Redesigning a nanobody against a 4Fe-4S dicluster domain-containing protein

The target is a 4Fe-4S dicluster domain-containing protein from Bacteria, and the binder is a nanobody, with residues counted straight along each chain.

Target sequence: MSDVRYGMAIDAQTCVGCAACVIGCKTENDTAPDYSRDWIYTLLEGEYPNIRMAIRSERCNHCRDAPCVTVCPTGSSHYGPGGSVQVNPDKCSGCKACITACPYDARHIDPRSGVADKCTFCMHRLESGIPTTSCQEICPTQSIYFGDLNDPNSQISRVLATREAHVLKPDAGTTPKHFYLR

Starting nanobody: DVQLVESGGGLVQPGGSLRLSCAYSGSFTRVWDSDWYRQAPGKERELVAGIETGYRNKADSTNYADSVKGRFTISRDSAKNTVYLQMNSLKPEDTAVYYCNAFILKGEYVRFYWGQGTQVTVSS

The two are predicted to dock like this:
């Protein structure tokens, strides 16, 4: 019945690394003060004088074959709407197995609750009928695409039909649903 | 370059059957998703059936639109790089251009690829 598959793509050509997405996510989701669900990764590539900056807004990749779900002993880490990866805080024991298993280091323990925390694709907004994530809305260069990969008319599907996108660690076997447009 | 080519469309009477094929050509690492979409005149393109390919020893996962469940079957032959849509008990409402679509990994990069479409007409 539900054929929705949520994904997110970041336009690496237009992202300027301003971290507005980090601030927006922390405000929207009330994340712990010293922790974030998303972050800016910056790497200087090349050799002088041909140096360039690679910039990525990173978060949980909401993997189709998620090791964090596989290793969770309680079922707290599970697949939610649109194949998103979610945490049920009522079932989380705080064991940290999911943190060890994630190849993207996309999870932390919220010190206030003692349970795992990560990007949810702003599922509370989707369940309320708001079809956008906070990070997408706050991005000043409109570099963040979120939507249904099964809807060919969605903006994310259209950009992925015309542009190749990098996936982080394709050999890890996670089949991520987070992409970086080339 | 990766190309997807559909075949097997045509005219059929209500209650009849057709088998669509989508052949993949070119160089790629792995197909993550293989899907069939359709677009009837005046309507938006919609997902009909899909395969999420299994990683390593995992079986493929299939899904279907409610309107075709029980009548259509999606399958693939990895040796031939071909995906099939077996359409049984066809209805006039199934009349559309059918498109194959795939989400394909090449090295560290993914992209959607589309075929050009094949017409299916169910006419009483």
């Amino acid at each position: 019945m539900s054929d929705v598959r949520y994904g997110m793509a970041i336009d690496a050509q237009t992202c300027v690394g301003c971290a507005a997405c980090v601030i927006g996510c922390k405000t929207e989701n009330d994340t712990a003060p010293d922790y974030s669900r998303d972050w800016i990764y910056t790497l200087l590539e090349g050799e002088y004088p041909n140096i360039r900056m690679a910039i990525r807004s990173e978060r949980c990749n909401h993997c189709r074959d998620a090791p964090c779900v596989t290793v969770c002993p309680t079922g707290s880490s599970h697949y939610g709407p649109g194949g998103s990866v979610q945490v049920n805080p009522d079932k989380c024991s705080g064991c940290k197995a999911c943190i060890t298993a994630c190849p993207y280091d996309a999870r932390h323990i919220d010190p206030r609750s003692g349970v795992a925390d990560k990007c949810t694709f702003c599922m509370h907004r989707l369940e309320s009928g708001i079809p956008t994530t906070s990070c997408q809305e706050i991005c000043p260069t409109q570099s963040i695409y979120f939507g249904d990969l099964n809807d060919p008319n969605s903006q994310i599907s259209r950009v992925l039909a015309t542009r190749e996108a990098h996936v982080l660690k394709p050999d890890a076997g996670t089949t991520p649903k987070h992409f970086y447009l080339r | 370059d990766v190309q997807l080519v559909e075949s097997g469309g045509g005219l059929v009477q209500p209650g009849g059957s057709l088998r669509l094929s989508c052949a993949y050509s070119g160089s790629f690492t792995r197909v993550w998703d293989s899907d069939w979409y359709r677009q009837a005149p005046g309507k938006e393109r919609e997902l009909v059936a899909g395969i999420e390919t299994g990683y390593r020893n995992k079986a493929d996962s299939t899904n279907y639109a409610d309107s075709v469940k029980g009548r259509f079957t999606i399958s693939r032959d990895s040796a031939k790089n071909t995906v099939y849509l077996q359409m049984n008990s066809l209805k006039p409402e199934d009349t559309a251009v059918y498109y194959c679509n795939a989400f394909i990994l090449k090295g560290e990069y993914v992209r959607f690829y589309w075929g050009q479409g094949t017409q299916v007409t169910v006419s009483s």

Nobody has measured binding here: the structures and the effects described are all output from a structure prediction model.

Here is the call for phenylalanine 103 to methionine with phenylalanine 112 to methionine: predicted binding is up. Both residues sit in CDR3, the nanobody's third variable loop. Phe103 had packed on the target's Leu160 and Phe179, and Met103 kept only Phe179. Met112 let go of target Leu149 but stayed against Ser157, Leu160 and Ala161, with its backbone hydrogen bond to Leu160 intact. Methionine is greasy and flexible, which probably suits this largely nonpolar patch. The binder's Glu44 also gained a hydrogen bond to target Asn153. Both methionines were carried forward.

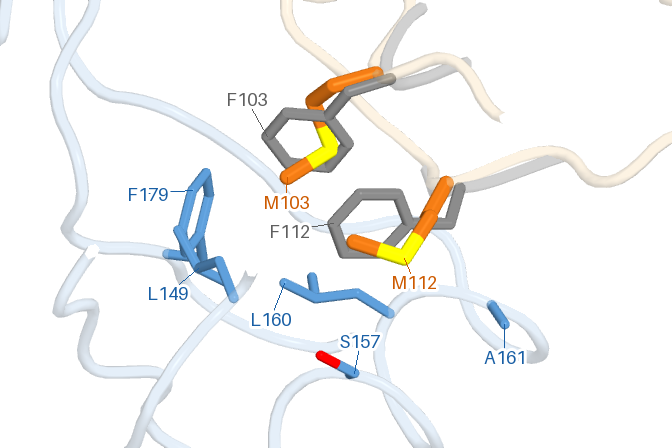
Phenylalanine 112 and phenylalanine 103 to methionine, old side chains gray and new ones orange, with target Leu149, Ser157, Leu160, Ala161 and Phe179 in blue. Each close-up shows one of several predicted models, with close polar atoms joined by dashes; a bond that most other predictions lack is treated as absent in the text.

Judged against the best design so far, the variant with aspartate 33 to glutamate and tyrosine 109 to phenylalanine has a much looser predicted hold on the target. In CDR1, Asp33 had formed salt bridges with the target's Arg5 and Arg64, and Glu33 kept only the one to Arg5. In CDR3, Phe109 covered the same target residues as Tyr109 had: Glu164, Ala165, His166 and Arg182. The missing Arg64 bridge may account for part of the drop, but the contacts don't explain its size. Neither replacement was kept.

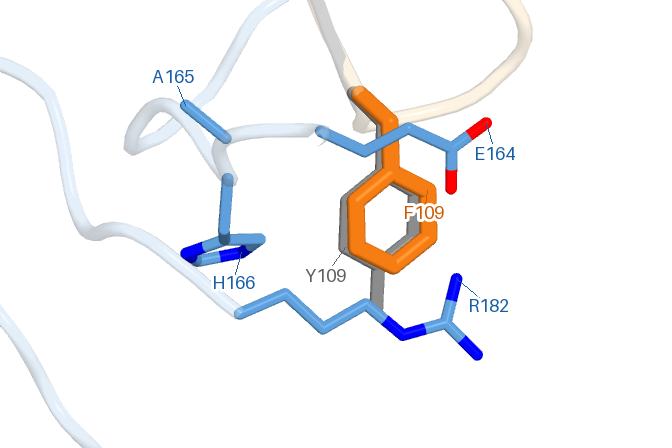
Tyrosine 109 to phenylalanine, with target Glu164, Ala165, His166 and Arg182.

Scoring of leucine 105 to lysine plus tyrosine 109 to leucine against the target places the variant far below the best design so far in predicted binding. Both positions are in CDR3. Leu105 had rested on target Pro170, while Tyr109 covered Glu164, Ala165, His166 and Arg182. The model could not settle on a placement for the variant, so its new contacts can't be read. A likely factor is that lysine brought charge to a greasy contact while leucine took away an aromatic ring. The design was left unchanged.

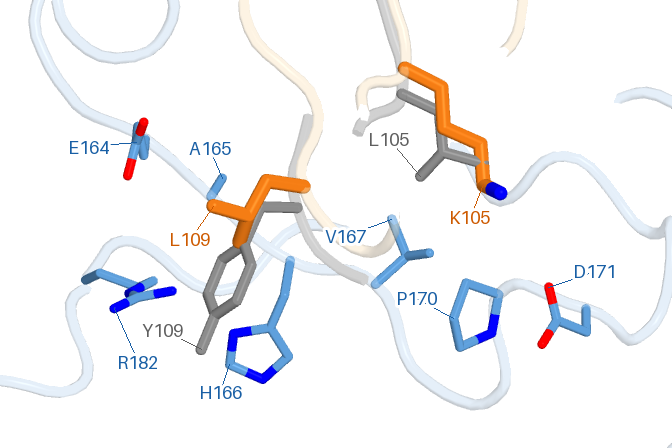
Tyrosine 109 to leucine and leucine 105 to lysine, with target Glu164, Ala165, His166, Val167, Pro170, Asp171 and Arg182.

With tyrosine 109 to glutamate and valine 110 to tyrosine introduced, the predicted affinity of the binder for the target fell sharply. These CDR3 neighbors had worked side by side, Tyr109 on target Glu164, Ala165, His166 and Arg182, and Val110 on Val167 and Phe179, with a backbone hydrogen bond to Ala165. No reliable arrangement emerged for the variant. Glutamate 109 would bring negative charge near the target's own Glu164, and tyrosine is much bulkier than valine, so either could have hurt. Both were dropped.

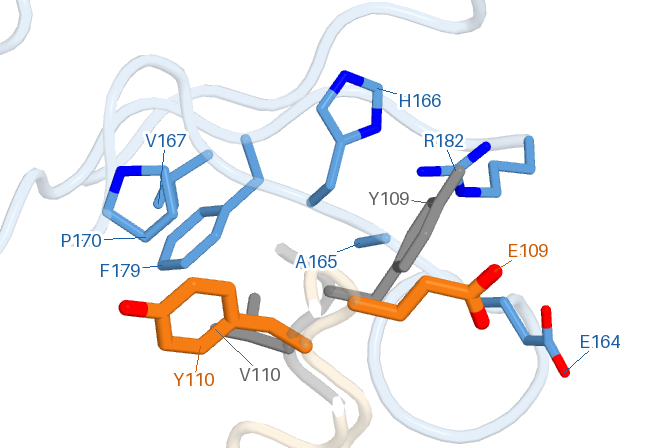
Valine 110 to tyrosine and tyrosine 109 to glutamate, with target Glu164, Ala165, His166, Val167, Pro170, Phe179 and Arg182.

Here is the call for tyrosine 55 to phenylalanine with leucine 105 to glutamate: predicted binding is far down. In CDR2, Phe55 still packed on target Gly173, just as Tyr55 had. In CDR3, Glu105 hardly met Pro170, where Leu105 had packed. Nearby, the binder's Glu108 lost its hydrogen bond and packing with target His166. The likeliest reading is that a charged side chain is a poor replacement for a greasy one against proline. The earlier residues stayed.

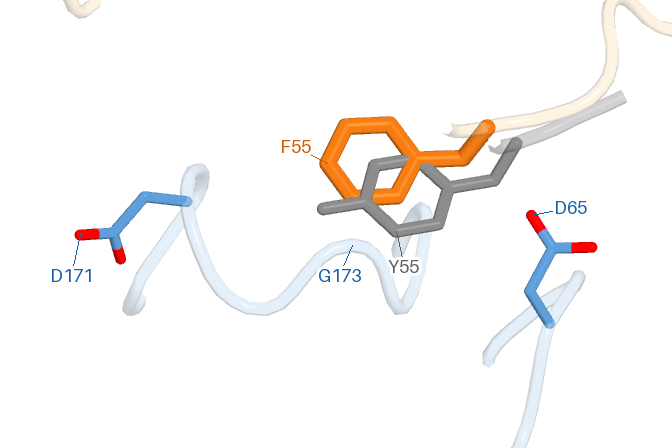
Tyrosine 55 to phenylalanine, with target Asp65, Asp171 and Gly173.

Judged against the best design so far, the variant combining aspartate 33 to asparagine, threonine 53 to valine, methionine 103 back to phenylalanine and methionine 112 to aspartate has a much looser predicted hold. Its pose was too uncertain to read. Before the change, Asp33 bridged target Arg5 and Arg64, Thr53 in CDR2 made a backbone hydrogen bond to Arg64, Met103 lay on Phe179, and Met112 was packed against Ser157, Leu160 and Ala161. Aspartate 112 is the most suspect, since it would put a charge in that mostly greasy patch. None of the four went forward.

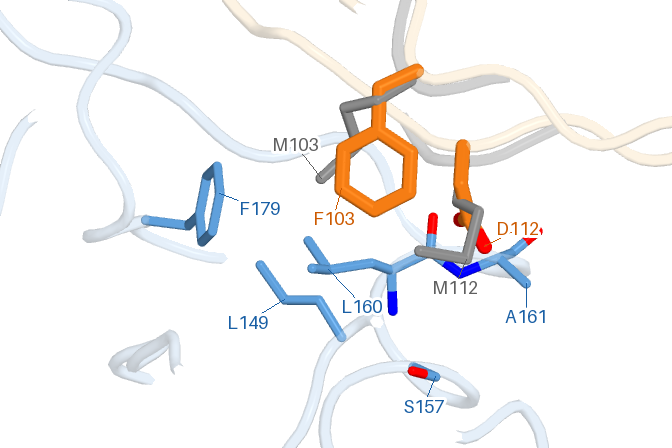
Methionine 112 to aspartate and methionine 103 to phenylalanine, the variant laid onto the earlier design's pose, with target Leu149, Ser157, Leu160, Ala161 and Phe179.

Scoring of tryptophan 32 to asparagine, glutamate 52 to serine, threonine 53 to tryptophan and tyrosine 109 to lysine places the variant far below the best design so far in predicted binding. Trp32, in CDR1, had packed on target Val167, Thr175 and Pro176, and Glu52, in CDR2, had paired with Arg5. The model offered no dependable pose afterward. Losing a large aromatic ring and an acid that faced an arginine probably contributed, though four simultaneous replacements can't be untangled. The best design stood.

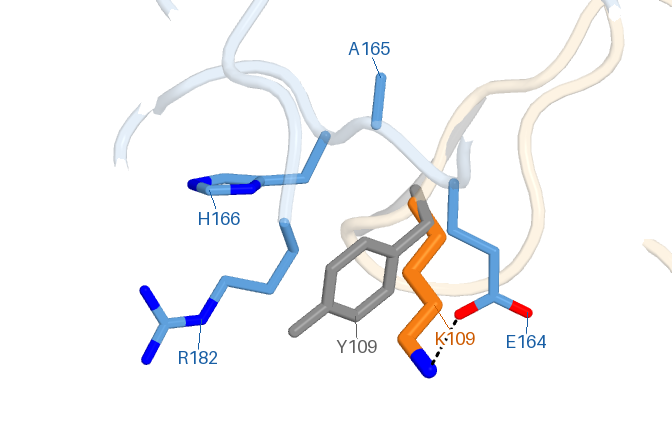
Tyrosine 109 to lysine, with target Glu164, Ala165, His166 and Arg182.

With aspartate 35 to tyrosine, leucine 105 to histidine, glycine 107 to leucine and tyrosine 109 to phenylalanine introduced, the predicted affinity fell sharply. Tyr35 swapped Asp35's salt bridge with target Arg5 for a hydrogen bond and packing. His105 only grazed Pro170, Leu107 found no lasting contact, and Phe109 kept the packing of Tyr109. Elsewhere, Asp33 lost its bridge to Arg64 and Glu108 its contacts with His166. Removing a negative charge opposite Arg5 may be part of the story. All four were set aside.

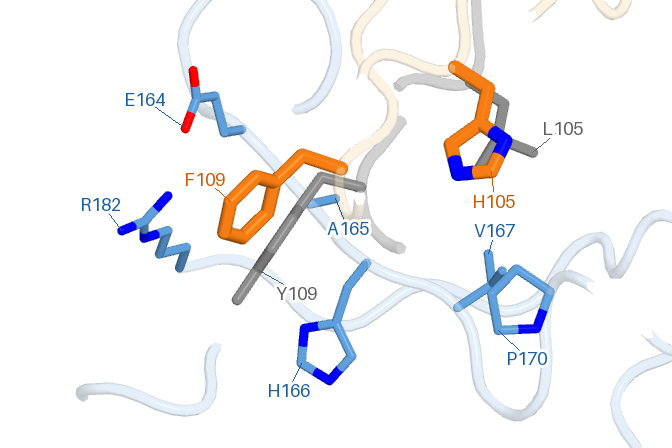
Tyrosine 109 to phenylalanine and leucine 105 to histidine, with target Glu164, Ala165, His166, Val167, Pro170 and Arg182.

Here is the call for aspartate 33 to glutamate with tyrosine 55 to lysine: predicted binding is far down. Glu33 again held target Arg5 but not Arg64. Lys55 actually gained contacts, packing on Asp65 and Gly173 and hydrogen-bonding to the backbone of Gly173. Meanwhile Glu108 lost its contacts with His166 and Pro170. The new lysine contacts evidently did not offset the losses, but the contacts alone don't show why the drop was so large. The design kept Asp33 and Tyr55.

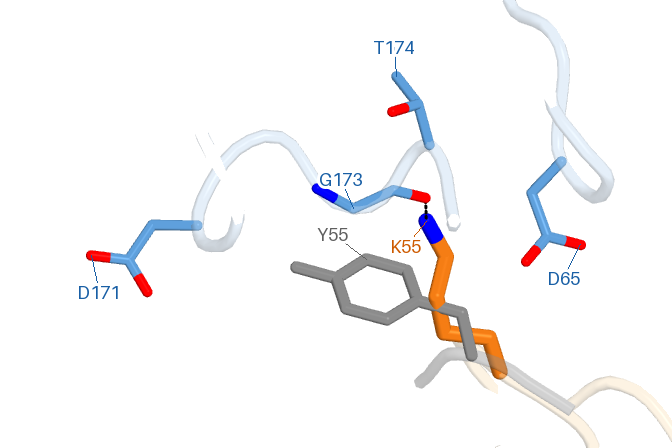
Tyrosine 55 to lysine, with target Asp65, Asp171, Gly173 and Thr174.

Judged against the best design so far, the variant with tryptophan 32 to phenylalanine and glutamate 52 to aspartate has a much looser predicted hold. Phe32 touched target Arg64 and Thr175 but gave up Val167, Pro176 and the backbone hydrogen bond to Arg64. Asp52 kept the salt bridge with Arg5 and lost its packing on Arg64. Both new side chains are smaller versions of the old, so reduced reach is a fair inference. A new salt bridge from the binder's Arg30 to target Asp65 did not make up for it. Trp32 and Glu52 remained.

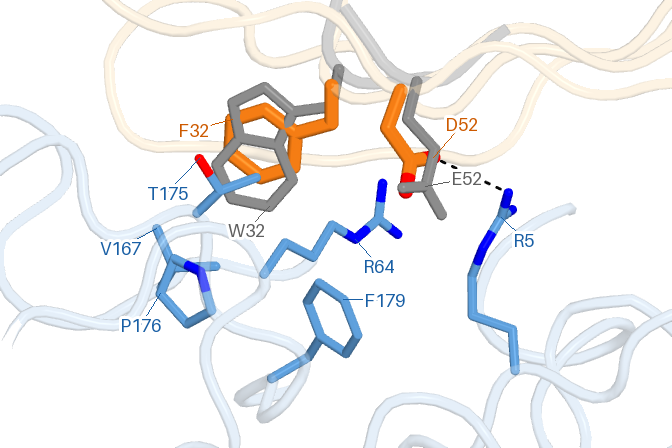
Tryptophan 32 to phenylalanine and glutamate 52 to aspartate, with target Arg5, Arg64, Val167, Thr175, Pro176 and Phe179.

Scoring of aspartate 33 to asparagine, serine 34 to valine, lysine 58 to tyrosine and lysine 106 to arginine places the variant above the best design so far in predicted binding. Asn33 gave up the salt bridges and only brushed target Arg5 and Arg64. Residue 34 had no steady contact before or after. Tyr58, in CDR2, lost Lys58's bridge to Asp65. In CDR3, Arg106 gained a salt bridge with Glu164, a natural match of opposite charges that may have helped offset those losses. The four were not tested apart, and all became part of the best design.

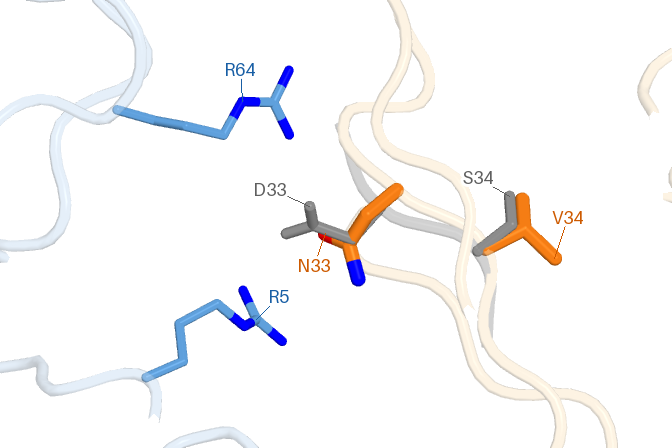
Aspartate 33 to asparagine and serine 34 to valine, with target Arg5 and Arg64.

With tyrosine 55 to asparagine and tyrosine 109 to arginine introduced, the predicted affinity fell. Tyr55 had hydrogen-bonded to the backbone of target Asp171 and packed on Gly173, whereas Asn55 held nothing steadily. Arg109 formed a salt bridge with Glu164 but lost Tyr109's packing on Ala165, His166 and Arg182. One new charge pair probably could not repay the loss of two aromatic side chains. Both tyrosines were retained.

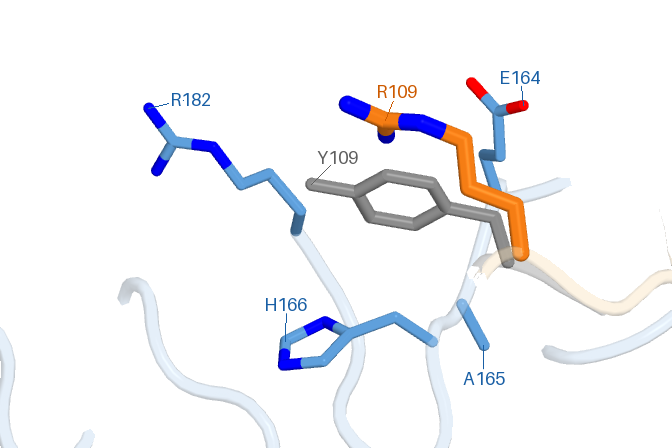
Tyrosine 109 to arginine, with target Glu164, Ala165, His166 and Arg182.

Here is the call for tryptophan 32 to tyrosine, asparagine 33 back to aspartate, glutamate 52 to aspartate and tyrosine 109 to lysine: predicted binding is far down. With no trustworthy pose, the new contacts stay unknown. What was at stake is clearer: Trp32 on target Val167, Thr175 and Pro176, Glu52 on Arg64, and Tyr109 on Glu164, Ala165, His166 and Arg182. Lysine 109 would place a positive charge near Arg182, a possible source of repulsion. The best design so far did not change.

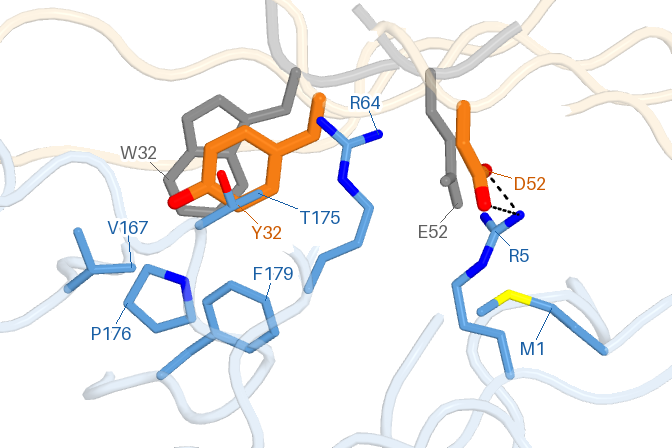
Tryptophan 32 to tyrosine and glutamate 52 to aspartate, with target Met1, Arg5, Arg64, Val167, Thr175, Pro176 and Phe179.

Judged against the best design so far, the variant with arginine 30 to leucine and methionine 103 to glutamate has a much looser predicted hold. Arg30, in CDR1, had sat close to the target's like-charged Arg64, so removing it might have seemed harmless. Met103 had packed on Phe179, where a charged glutamate is a poor match for an aromatic ring. That is the likelier problem, but the model reached no firm pose to confirm it. Arg30 and Met103 stayed in place.

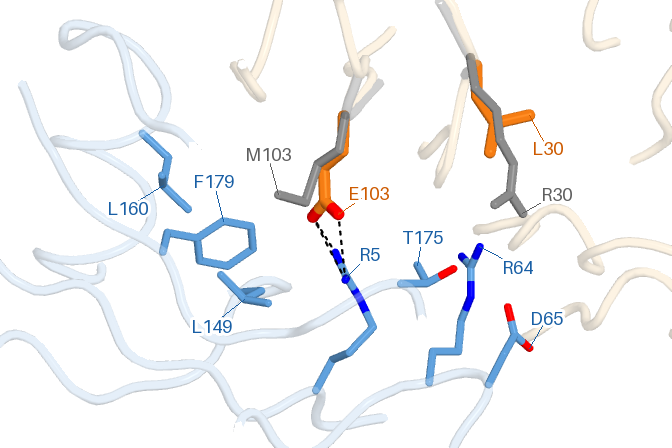
Methionine 103 to glutamate and arginine 30 to leucine, with target Arg5, Arg64, Asp65, Leu149, Leu160, Thr175 and Phe179.

Scoring of valine 31 to proline with threonine 53 to isoleucine places the variant above the best design so far in predicted binding. Residue 31, in CDR1, had no steady contact in either version. Ile53 lost Thr53's backbone hydrogen bond to target Arg64 and merely skimmed Arg64 and Asp65. Around it, Arg30 gained a hydrogen bond to Thr175, while the backbones of Glu52 and Tyr55 picked up hydrogen bonds to Arg64 and Asp65. These new polar contacts may explain the gain, though neither replacement can claim it alone. Both were carried forward.

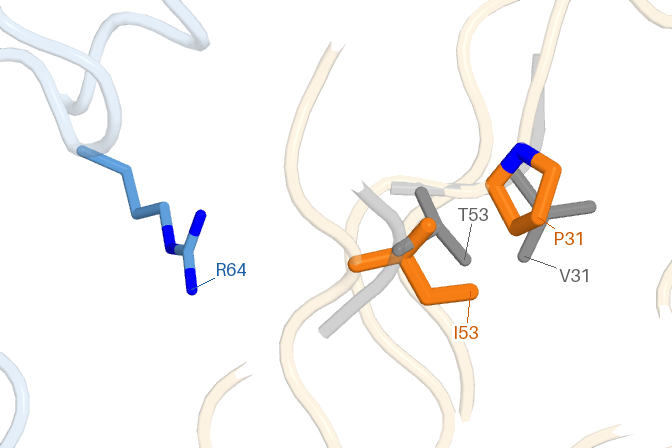
Threonine 53 to isoleucine and valine 31 to proline, with target Arg64.

With tryptophan 32 to threonine and glutamate 108 to glutamine introduced, the predicted affinity fell. Thr32 reached only target Thr175, where Trp32 had also covered Val167, Pro176 and Phe179. In CDR3, Gln108 kept the backbone hydrogen bond with Val167 and the packing on Pro170, but lost both the hydrogen bond to His166 and the packing there. Threonine's small size plausibly explains the first loss, and glutamine's missing charge may explain the second. The original pair was kept.

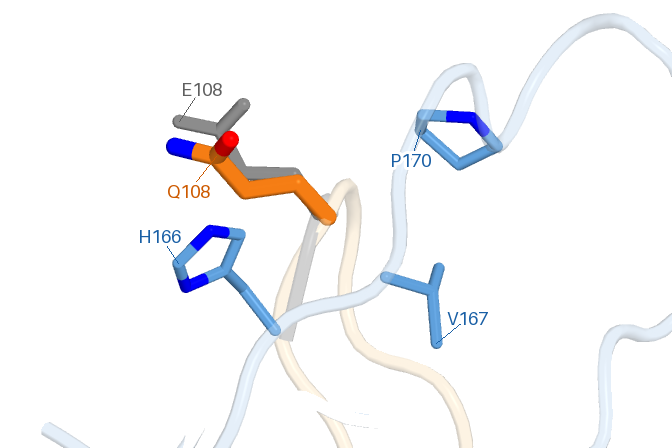
Glutamate 108 to glutamine, with target His166, Val167 and Pro170.

Here is the call for isoleucine 53 to lysine, glycine 54 to isoleucine, tyrosine 55 to isoleucine and leucine 105 to isoleucine: predicted binding is far down. Before the change, Ile53 and Gly54 grazed target Arg64 and Asp65, Tyr55 packed on Gly173, and Leu105 packed on Pro170. The variant's placement was unresolved. Lysine near Arg64 and the loss of tyrosine's ring are both plausible causes, and nothing here separates them. All four were rejected.

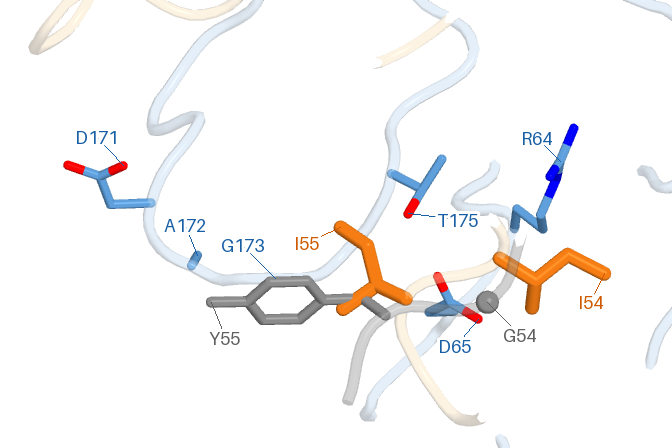
Tyrosine 55 and glycine 54 to isoleucine, with target Arg64, Asp65, Asp171, Ala172, Gly173 and Thr175.

Judged against the best design so far, the variant with asparagine 33 to tyrosine and arginine 111 to serine has a looser predicted hold. Tyr33 did gain packing on target Arg5, and Glu52 regained salt bridges with Arg5 and Arg64. But in CDR3, Ser111 lost Arg111's hydrogen bond to the backbone of Ala161 and its packing on Glu164. Serine is short and uncharged, so it probably cannot span the same distance. Met103 also came away from Phe179. Neither replacement was adopted.

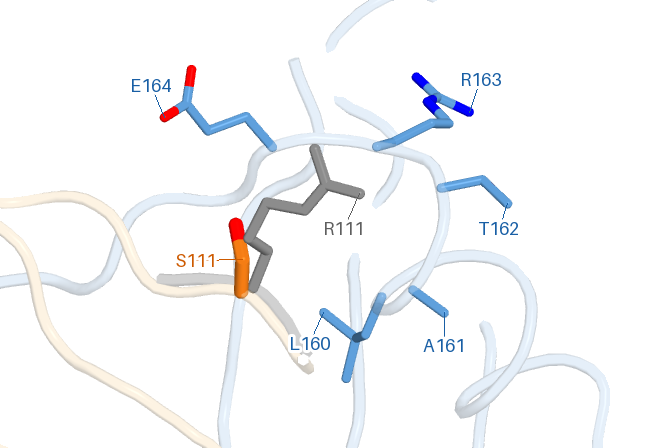
Arginine 111 to serine, with target Leu160, Ala161, Thr162, Arg163 and Glu164.

The overall best is therefore the variant that added proline 31 and isoleucine 53 to the earlier gains: methionines 103 and 112, asparagine 33, valine 34, tyrosine 58 and arginine 106. It is predicted to bind far better than the starting nanobody. In its final modelled pose, Tyr58 packs on target Asp65 and hydrogen-bonds to Thr70.

Final nanobody: DVQLVESGGGLVQPGGSLRLSCAYSGSFTRPWNVDWYRQAPGKERELVAGIEIGYRNYADSTNYADSVKGRFTISRDSAKNTVYLQMNSLKPEDTAVYYCNAMILRGEYVRMYWGQGTQVTVSS

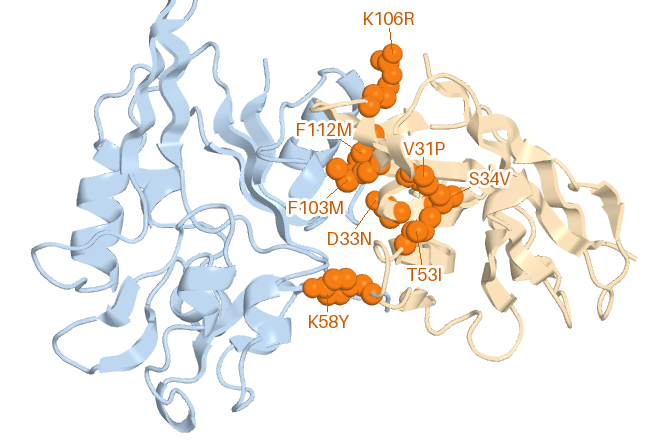
The whole final complex, with the target pale blue, the binder pale orange, and the side chains that differ from the start shown as orange spheres.

What does this target want from a binder? The predictions favor a CDR3 that lays greasy side chains on its nonpolar surface: methionine at 103 against Phe179, methionine at 112 against Leu149, Leu160 and Ala161, and leucine at 105 against Pro170. Variants that put acids at any of these positions fared badly. Tyrosine at 109 looks hard to replace, since phenylalanine, leucine, glutamate, lysine and arginine all appeared in losing variants. Arginine suits 106, facing Glu164, and 111, reaching the backbone of Ala161, while glutamate suits 108, beside His166.

On the other side of the site, the predictions favor a broad tryptophan at 32, over Val167, Thr175 and Pro176, and tyrosine at 55, beside Gly173. Near the target's Arg5 and Arg64, they favor keeping aspartate 35 and glutamate 52. More acid is not automatically better, though, because asparagine at 33 belonged to a winning set. Smaller side chains at 32, a shortened acid at 52 and lysine at 53 are best avoided. Every variant changed at least two residues, so these are leanings for each position, not isolated effects.